A lone arginine is the only basic residue in this site on a DUF4412 domain-containing protein from Chitinophaga dinghuensis. It lies at the edge of a broad surface rich in methionine, valine and phenylalanine, and the binder is a nanobody. No design was made or assayed; all structures and binding effects are computed.

Target sequence: MVSFKMKNNMRNRLILVALFFLCGSQQKSFAQEFKDTTGFREAYRKMQIDPNVKPYSYDVTVVGNIGQTPDTMKATISFGPERMKMKMGEMEVILNPQYRIMINNTFQQMIVSRNYERTVLAQMSMPSIEAIIPFIDTWSLAIDKGVKKLTFNCQPGTGFKSFVVTSDIKTGYMLQVFAVGADVIDEGISTPPTATSYFSNYRIIKADFEEFKSETYLVLDGPDLKPAGKYKDYSLTFDKPNQ

Starting nanobody: QVQLQESGGGLVQAGGSLTLSCAVSGLTISKYAMGWFRQAPGKEREFVAAIDTISGFRYYTDSVKGRFTISRDNAKNTVFLQMNSLKPEDTAVYYCAAGFYFPFQLRPDEELFLYWGQGTQVTVSS

Folding the sequences together gives this model.
């Protein structure tokens, strides 16, 4: 829970407050000192959407470049309290309090687990600031024409060189993430891979969204779980034994 | 039917090297995130390395950075893990997996991997 991080290191607070106060006019494009995380925390916090308050959906298009063959992936992702639904081409992922359900519509296959790590829900909706901070070397903020661009350059060894996160100032909605990967000499490719993720069609959804519900996908037939509804002819397996 | 079959495990002295291979049938590896996970005796399975779904970004857990390299050969539908400078704490069963890892995620999540191999044992002796 992000709220449990309210206790503070007083020295870090004093340093960050002083730097923020000296910058006065806000969010000019300078690299922050390595030890100054308050400004980044504040910029990152303003981009958060809490699905516990307002369940929501969006569409994302990812355009990736590795070598000469760019590729594109599109998905619809929905978030609610302890729930996620992702649909990406012929693949579907449902996380809810009962199950993780993964569906491959090409092979008419359903893979189910009762025991999954719930941290995936937070990471898919909005990673914690604590998860982000170790990746950051420097950061900057630029504001222009109703959008905010948060740039961070990554620590060596993280697998990434940089991210640029673009958000709408009015809504706080993330609109774009541009990522540059570390140099990769693989498959005859010597240039850094890049990816751009475009986020659109944000919409509020009902708390009882049918696509979060286990019964949309599964039914009990005596002691046995079986695929339900339009998935009734799918194979069902349980992945990996419970540890 | 999707099958992931690991090979290349074995016994090796500390400081040595191994290459693990994962032969995949029933899916095209270039359309999935591919990853390696490991489980030591008495511990939970942990992430080792992955290639993301679309852009080919590589991510490694801290304890293997600079020593391990993930790669793939799309023509052979095979994923590799080159393991150098092996340590006794690298001793584990290593699993190949296919799933999803997106460039807007900073790290892979095991819960988004849906196809798994049976594992291959790596033992590093002191």
């Amino acid at each position: 829970m992000v709220s449990f991080k309210m206790k503070n290191n007083m020295r870090n607070r004093l340093i960050l407050v002083a730097l923020f106060f000296l910058c006065g006019s806000q969010q000019k494009s300078f690299a922050q000192e390595f030890k100054d995380t308050t400004g980044f925390r504040e910029a990152y916090r303003k981009m958060q959407i809490d699905p516990n308050v307002k369940p929501y959906s969006y569409d994302v298009t990812v355009v990736g470049n590795i070598g000469q063959t760019p590729d594109t992936m599109k998905a619809t992702i929905s978030f609610g309290p302890e729930r996620m639904k992702m649909k990406m081409g012929e693949m579907e992922v449902i996380l809810n309090p009962q199950y993780r359900i993964m569906i491959n519509n090409t092979f008419q296959q359903m893979i189910v687990s009762r025991n999954y790590e719930r941290t995936v829900l937070a990471q898919m909706s909005m990673p914690s600031i604590e998860a982000i901070i170790p990746f950051i070397d420097t950061w900057s903020l630029a504001i222009d024409k109703g959008v905010k661009k948060l740039t961070f350059n990554c620590q060596p060894g993280t697998g990434f060189k940089s991210f640029v996160v673009t958000s709408d100032i009015k809504t706080g909605y993330m609109l774009q993430v541009f990522a540059v990967g570390a140099d990769v000499i693989d498959e005859g490719i010597s240039t850094p891979p890049t990816a751009t993720s475009y986020f659109s069609n944000y919409r509020i959804i009902k708390a009882d969204f049918e696509e979060f519900k286990s019964e949309t996908y599964l039914v009990l037939d005596g002691p046995d779980l079986k695929p339900a509804g339009k998935y009734k002819d799918y194979s069902l397996t349980f992945d990996k034994p419970n540890q | 039917q999707v099958q992931l079959q690991e090979s290349g495990g074995g016994l090796v002295q500390a400081g040595g090297s191994l290459t693990l291979s994962c032969a995949v049938s029933g899916l095209t590896i270039s359309k999935y995130a591919m990853g390696w996970f490991r489980q030591a005796p008495g511990k939970e399975r942990e992430f080792v390395a992955a290639i993301d779904t679309i852009s080919g970004f590589r991510y490694y857990t801290d304890s293997v950075k600079g020593r391990f390299t993930i790669s793939r050969d799309n023509a052979k539908n095979t994923v590799f893990l080159q393991m150098n400078s092996l340590k006794p704490e690298d001793t584990a069963v290593y699993y190949c997996a296919a799933g999803f890892y997106f460039p807007f995620q900073l790290r892979p999540d095991e819960e988004l991997f849906l196809y798994w191999g049976q594992g291959t044992q790596v033992t590093v002796s002191s």

Numbering runs sequentially along each chain and follows no antibody scheme. Each mutant is compared with the parent sequence, the best design up to that point.

## Arginine 58

R58M, in CDR2, leaves predicted binding unchanged. The arginine forms a salt bridge with the target's D186, whereas methionine rests against target V184. Either the nonpolar contact compensates or the ion pair contributes little. The parent sequence stays.

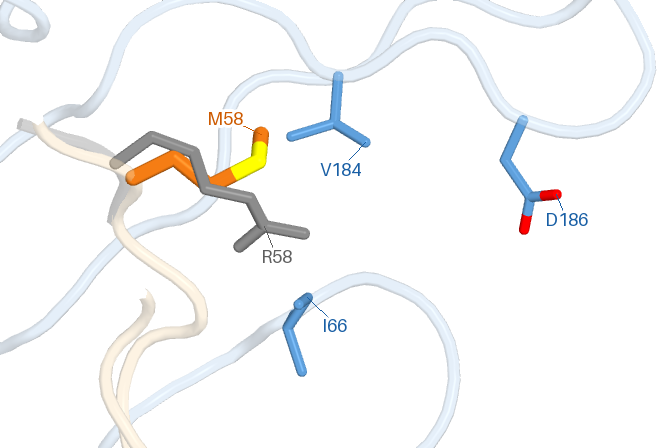
R58M near target I66, V184 and D186, with the old side chain gray, the new one orange and target residues blue. In every panel, a dashed line is a polar contact in that particular model; only those that persist from model to model count as bonds in the text.

## Positions 26, 57 and 112

G26I, F57N and L112V, one in each CDR, together reduce predicted binding sharply. The mutant cannot be placed reliably on the target. In the parent, G26 grazes target F107, L112 touches target V120 and M124, and F57 covers a patch including target F160, A179 and P193. Polar asparagine seems a poor match for that patch, but the mutations cannot be separated, and none is kept.

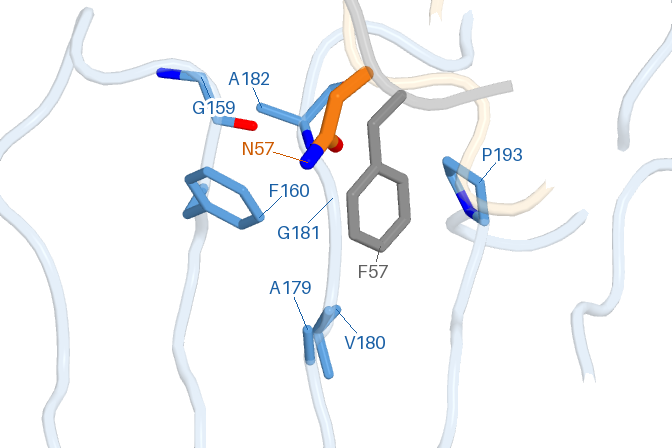
F57N with target F160, A179, V180 and P193.

## Leucine 114

The CDR3 mutation L114F is predicted to improve binding. Leucine contacts target M91 and M102; phenylalanine gives up M91, keeps M102 and reaches V93 and R100, the site's arginine. The larger, flat ring probably covers these strand residues more fully. L114F enters the parent sequence.

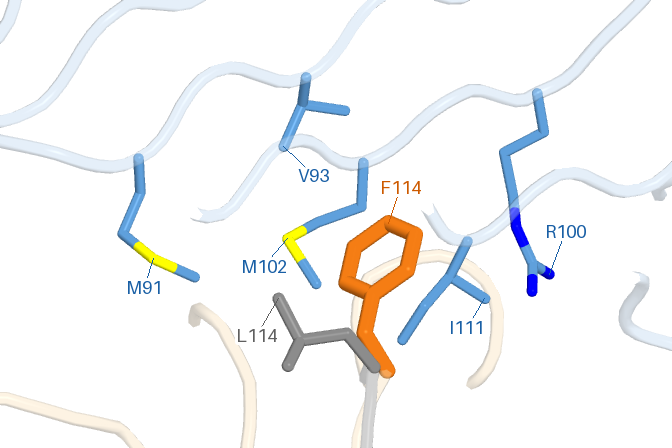
L114F among target M91, V93, R100, M102 and I111.

## Positions 54, 55 and 109

A mutant combining I54L and S55T in CDR2 with D109S in CDR3 scores level with the parent. Leucine retains target D71 and M73 and adds V62 and T72, while threonine settles against target A195. Serine replaces aspartate's packing on target V120 and Q123 with a hydrogen bond to Q123. Losses elsewhere, including binder P103's contact with target V62, may offset these gains. The set is not adopted.

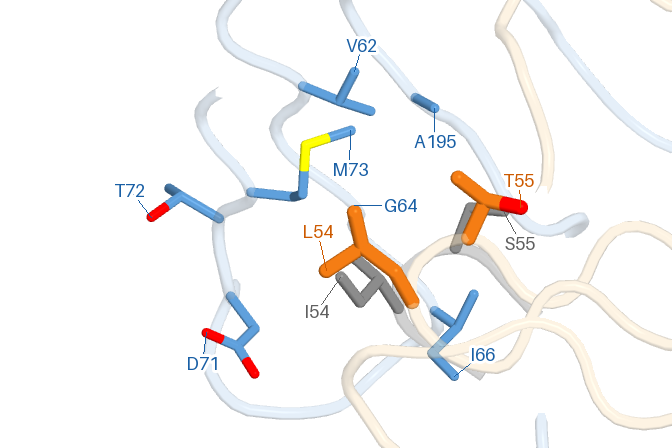
I54L and S55T beside target V62, D71, T72, M73 and A195.

## Positions 56, 57 and 103

Predicted binding is much weaker with G56D, F57A and P103T, and no dependable complex emerges. Aspartate puts a charge where glycine skims target I66, alanine removes the ring from the F160 patch, and threonine replaces a CDR3 proline lying on target V62 and A195. Any of these could be responsible, and all are discarded.

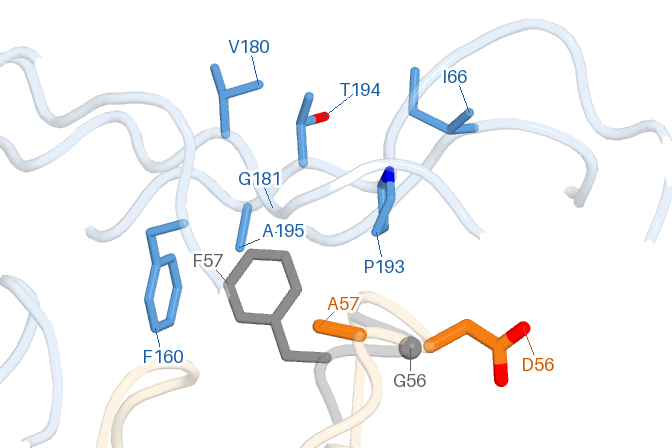
F57A and G56D near target I66, F160, P193 and A195.

## Phenylalanine 57

With F57M alone, predicted binding is about the same. Methionine reproduces the ring's contacts with target F160, A179 to G181 and P193 to A195, although neighbouring binder R58 loses its salt bridge. This suggests that the patch accepts nonpolar bulk without requiring aromaticity. The parent keeps F57.

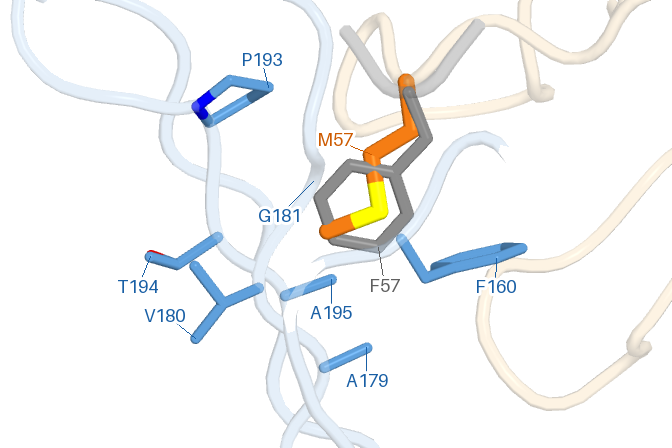
F57M against target F160, A179, G181, P193 and A195.

## Aspartate 109

On its own, D109S has no appreciable effect on predicted binding. Serine still touches target V120 and now hydrogen-bonds to Q123, against which aspartate merely packs. This helical surface appears indifferent to the negative charge. The parent is unchanged.

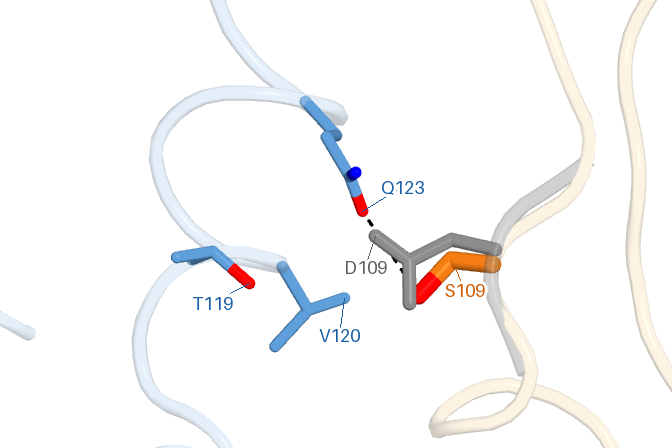
D109S beside target T119, V120 and Q123.

## Glycine 26

G26T, in CDR1, neither improves nor impairs predicted binding. Threonine turns glycine's glancing contact with target F107 into packing, and binder L27 joins it. Extra contact with this loop seems to be worth little, and glycine remains.

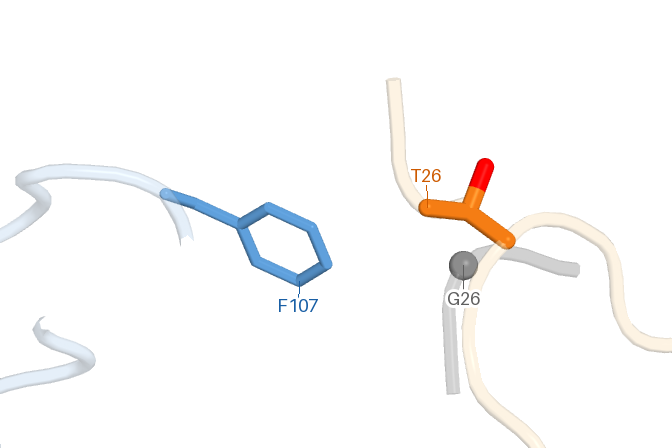
G26T next to target F107.

## Positions 54, 101 and 109

The mutant carrying I54L, Y101F and D109S is predicted to bind more tightly. L54 gains target V62 and T72 while leaving M73, and S109 touches only target V120. In CDR3, Y101 just brushes target F160, and F101 has no persistent partner. Elsewhere, binder K31 gains a hydrogen bond to the backbone of target T72, and binder F100 and F102 reach target M102 and M84, respectively.

Y101F is the only mutation not already seen in a neutral mutant, but it is never tested alone and its contacts do not explain the gain. All three mutations join the parent sequence.

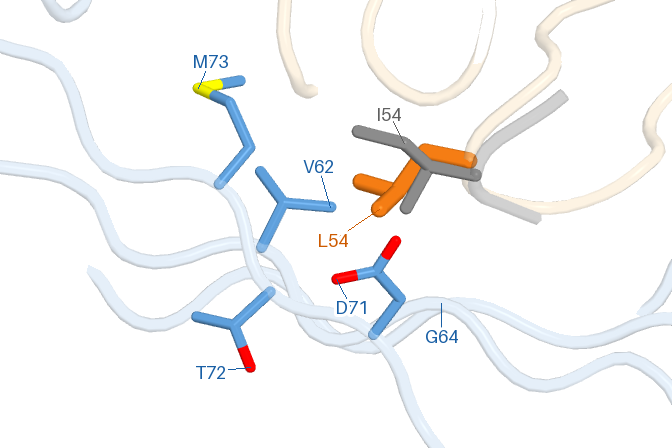
I54L with target V62, D71, T72 and M73.

## Leucine 106

Predicted binding is unchanged by L106I in CDR3. Isoleucine preserves contact with target P127, I132, F135 and F163 and adds A131, while binder F104 loses target F152. This hydrophobic cluster apparently accommodates either isomer, and leucine is retained.

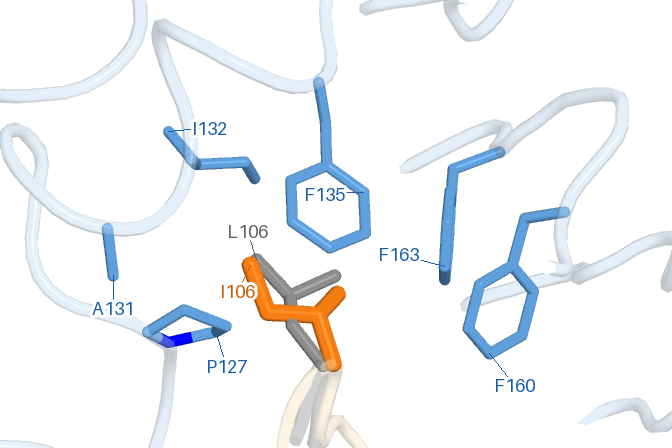
L106I among target P127, A131, I132, F135 and F163.

## Phenylalanine 113

F113R, also in CDR3, scores far below the parent. F113 engages the target through a backbone hydrogen bond to R100; the substituted arginine loses this bond and only grazes target M102. Since a backbone bond needs no particular side chain, the ring may serve to hold the loop in shape. A new positive charge near target R100 could also be unfavorable. F113 stays.

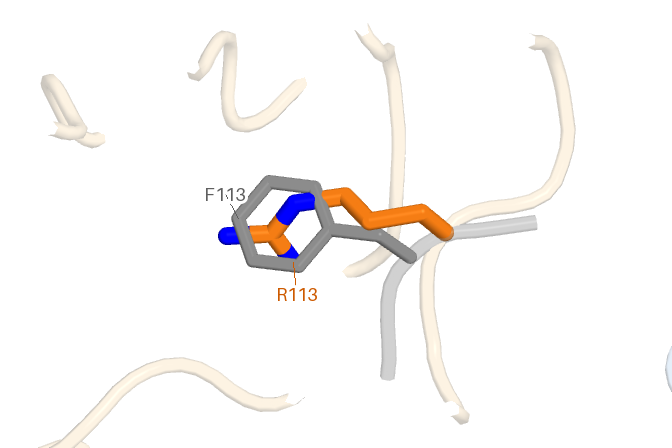
F113R, with no target residue near enough to be drawn.

## Positions 32, 59 and 100

Y32L, Y59Q and F100K, spread across the CDRs, are predicted to impair binding severely. The nanobody shifts on the target. L32 loses the tyrosine's contacts with target M88 and M91, though Q59 still touches target F160. K100 keeps M88 and M91 but abandons target M86, V93 and M102. Placing a charge among methionines is plausibly costly, yet its share is unknown. None is carried forward.

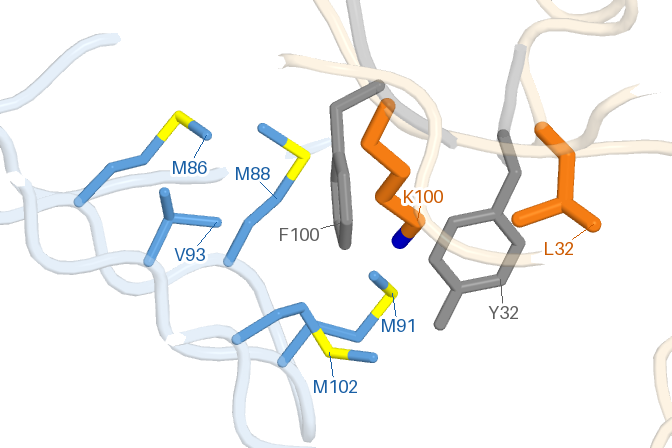
F100K and Y32L by target M86, M88, M91, V93 and M102.

## Phenylalanine 100

Predicted binding is weaker with F100M alone. Methionine holds target M86, M88, M91 and V93 but misses M102, and binder Y32 loses target M88. Hydrophobicity thus seems insufficient here: a broad, rigid ring probably fits these flexible sulfur-containing side chains better. The parent keeps F100.

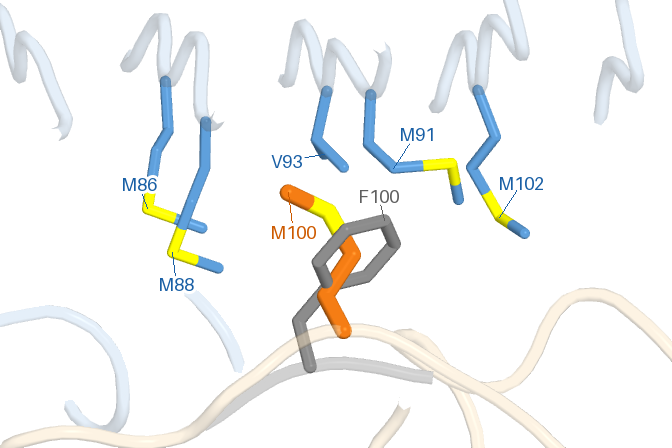
F100M facing target M86, M88, M91, V93 and M102.

## Tyrosine 59

Y59L, in CDR2, reduces predicted binding. Tyrosine packs against target F160, whereas leucine loses it and merely skirts target T158. The shorter, branched side chain probably cannot span the gap to that ring, and the mutation is dropped.

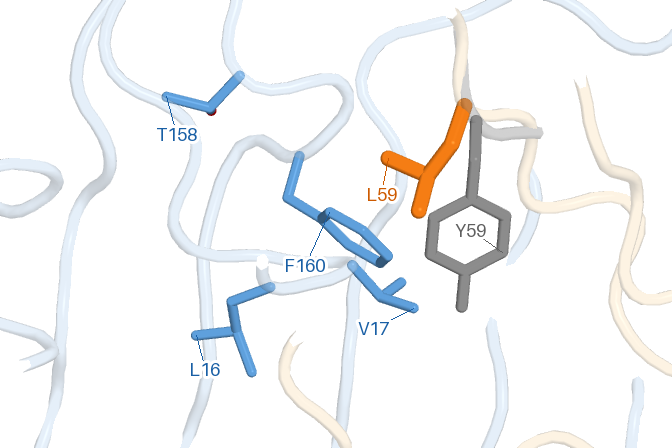
Y59L near target T158 and F160.

## Positions 54, 55 and 104

The combination of L54A and S55P in CDR2 with F104L in CDR3 scores below the parent. Alanine gives up target V62 and T72 and hardly reaches D71, while proline meets target I66. F104 occupies a pocket of target M126, P127, F152, F163, V165 and V177; leucine instead touches M174 and F199, and the binding pose moves. Lost bulk at 54 or 104 could contribute, as could proline's backbone constraint. The parent stands.

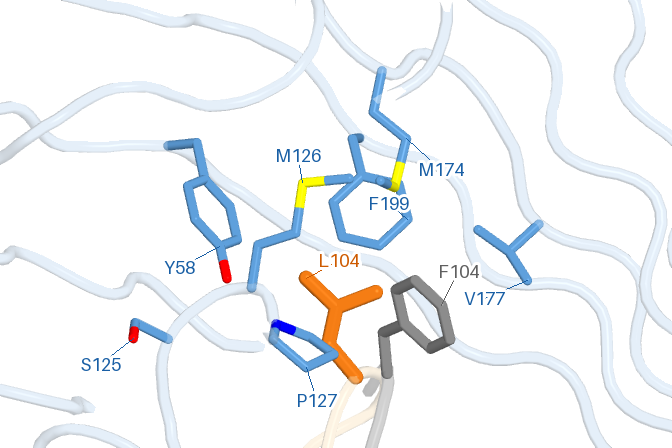
F104L with target M126, P127, M174, V177 and F199.

## Positions 100, 104 and 111

With F100M, F104L and E111G, all in CDR3, the nanobody is predicted to bind far more weakly. M100 again misses target M102, and L104 retains only V177 of the original pocket while touching target M174 and F199. Glycine removes E111's salt bridge and backbone hydrogen bond to target R100, its hydrogen bond to the target E117 backbone, and its packing on target Y116. The drop exceeds that of F100M alone, implicating F104L, E111G or both. None is kept.

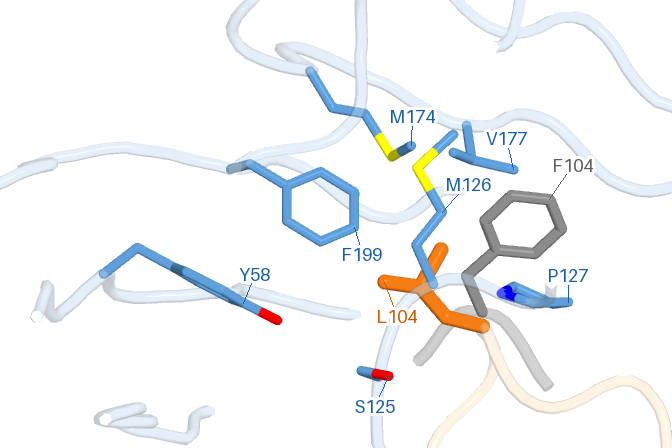
F104L beside target M126, P127, M174, V177 and F199.

## What the predictions favor

The best design carries I54L, Y101F, D109S and L114F. Its predicted binding is much stronger than that of the starting nanobody, and its interface is modelled with confidence.

Final nanobody: QVQLQESGGGLVQAGGSLTLSCAVSGLTISKYAMGWFRQAPGKEREFVAAIDTLSGFRYYTDSVKGRFTISRDNAKNTVFLQMNSLKPEDTAVYYCAAGFFFPFQLRPSEELFFYWGQGTQVTVSS

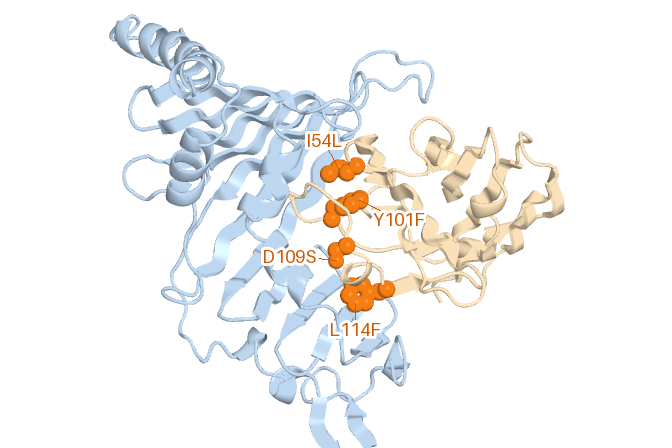
The final complex, with the target pale blue, the binder pale orange and side chains that differ from the start shown as orange spheres.

The predictions favor a largely hydrophobic interface led by CDR3. Single mutants support phenylalanine at binder position 100 against the methionine cluster, at 114 over target V93, R100 and M102, and at 113, possibly for loop shape. They also support tyrosine at 59 against target F160. Position 57 takes phenylalanine or methionine, and 106 takes leucine or isoleucine.

Binder P103, F104 in its pocket and E111 paired with the target's arginine look worth preserving, although they are changed only in combination. L54, F101 and S109 are favored as a set. Positions 26 and 58 tolerate threonine and methionine, respectively, without predicted gain.

The changes to avoid are arginine at 113, methionine at 100 and leucine at 59. Evidence from combined mutants also cautions against small or polar residues at 57 and lysine at 100.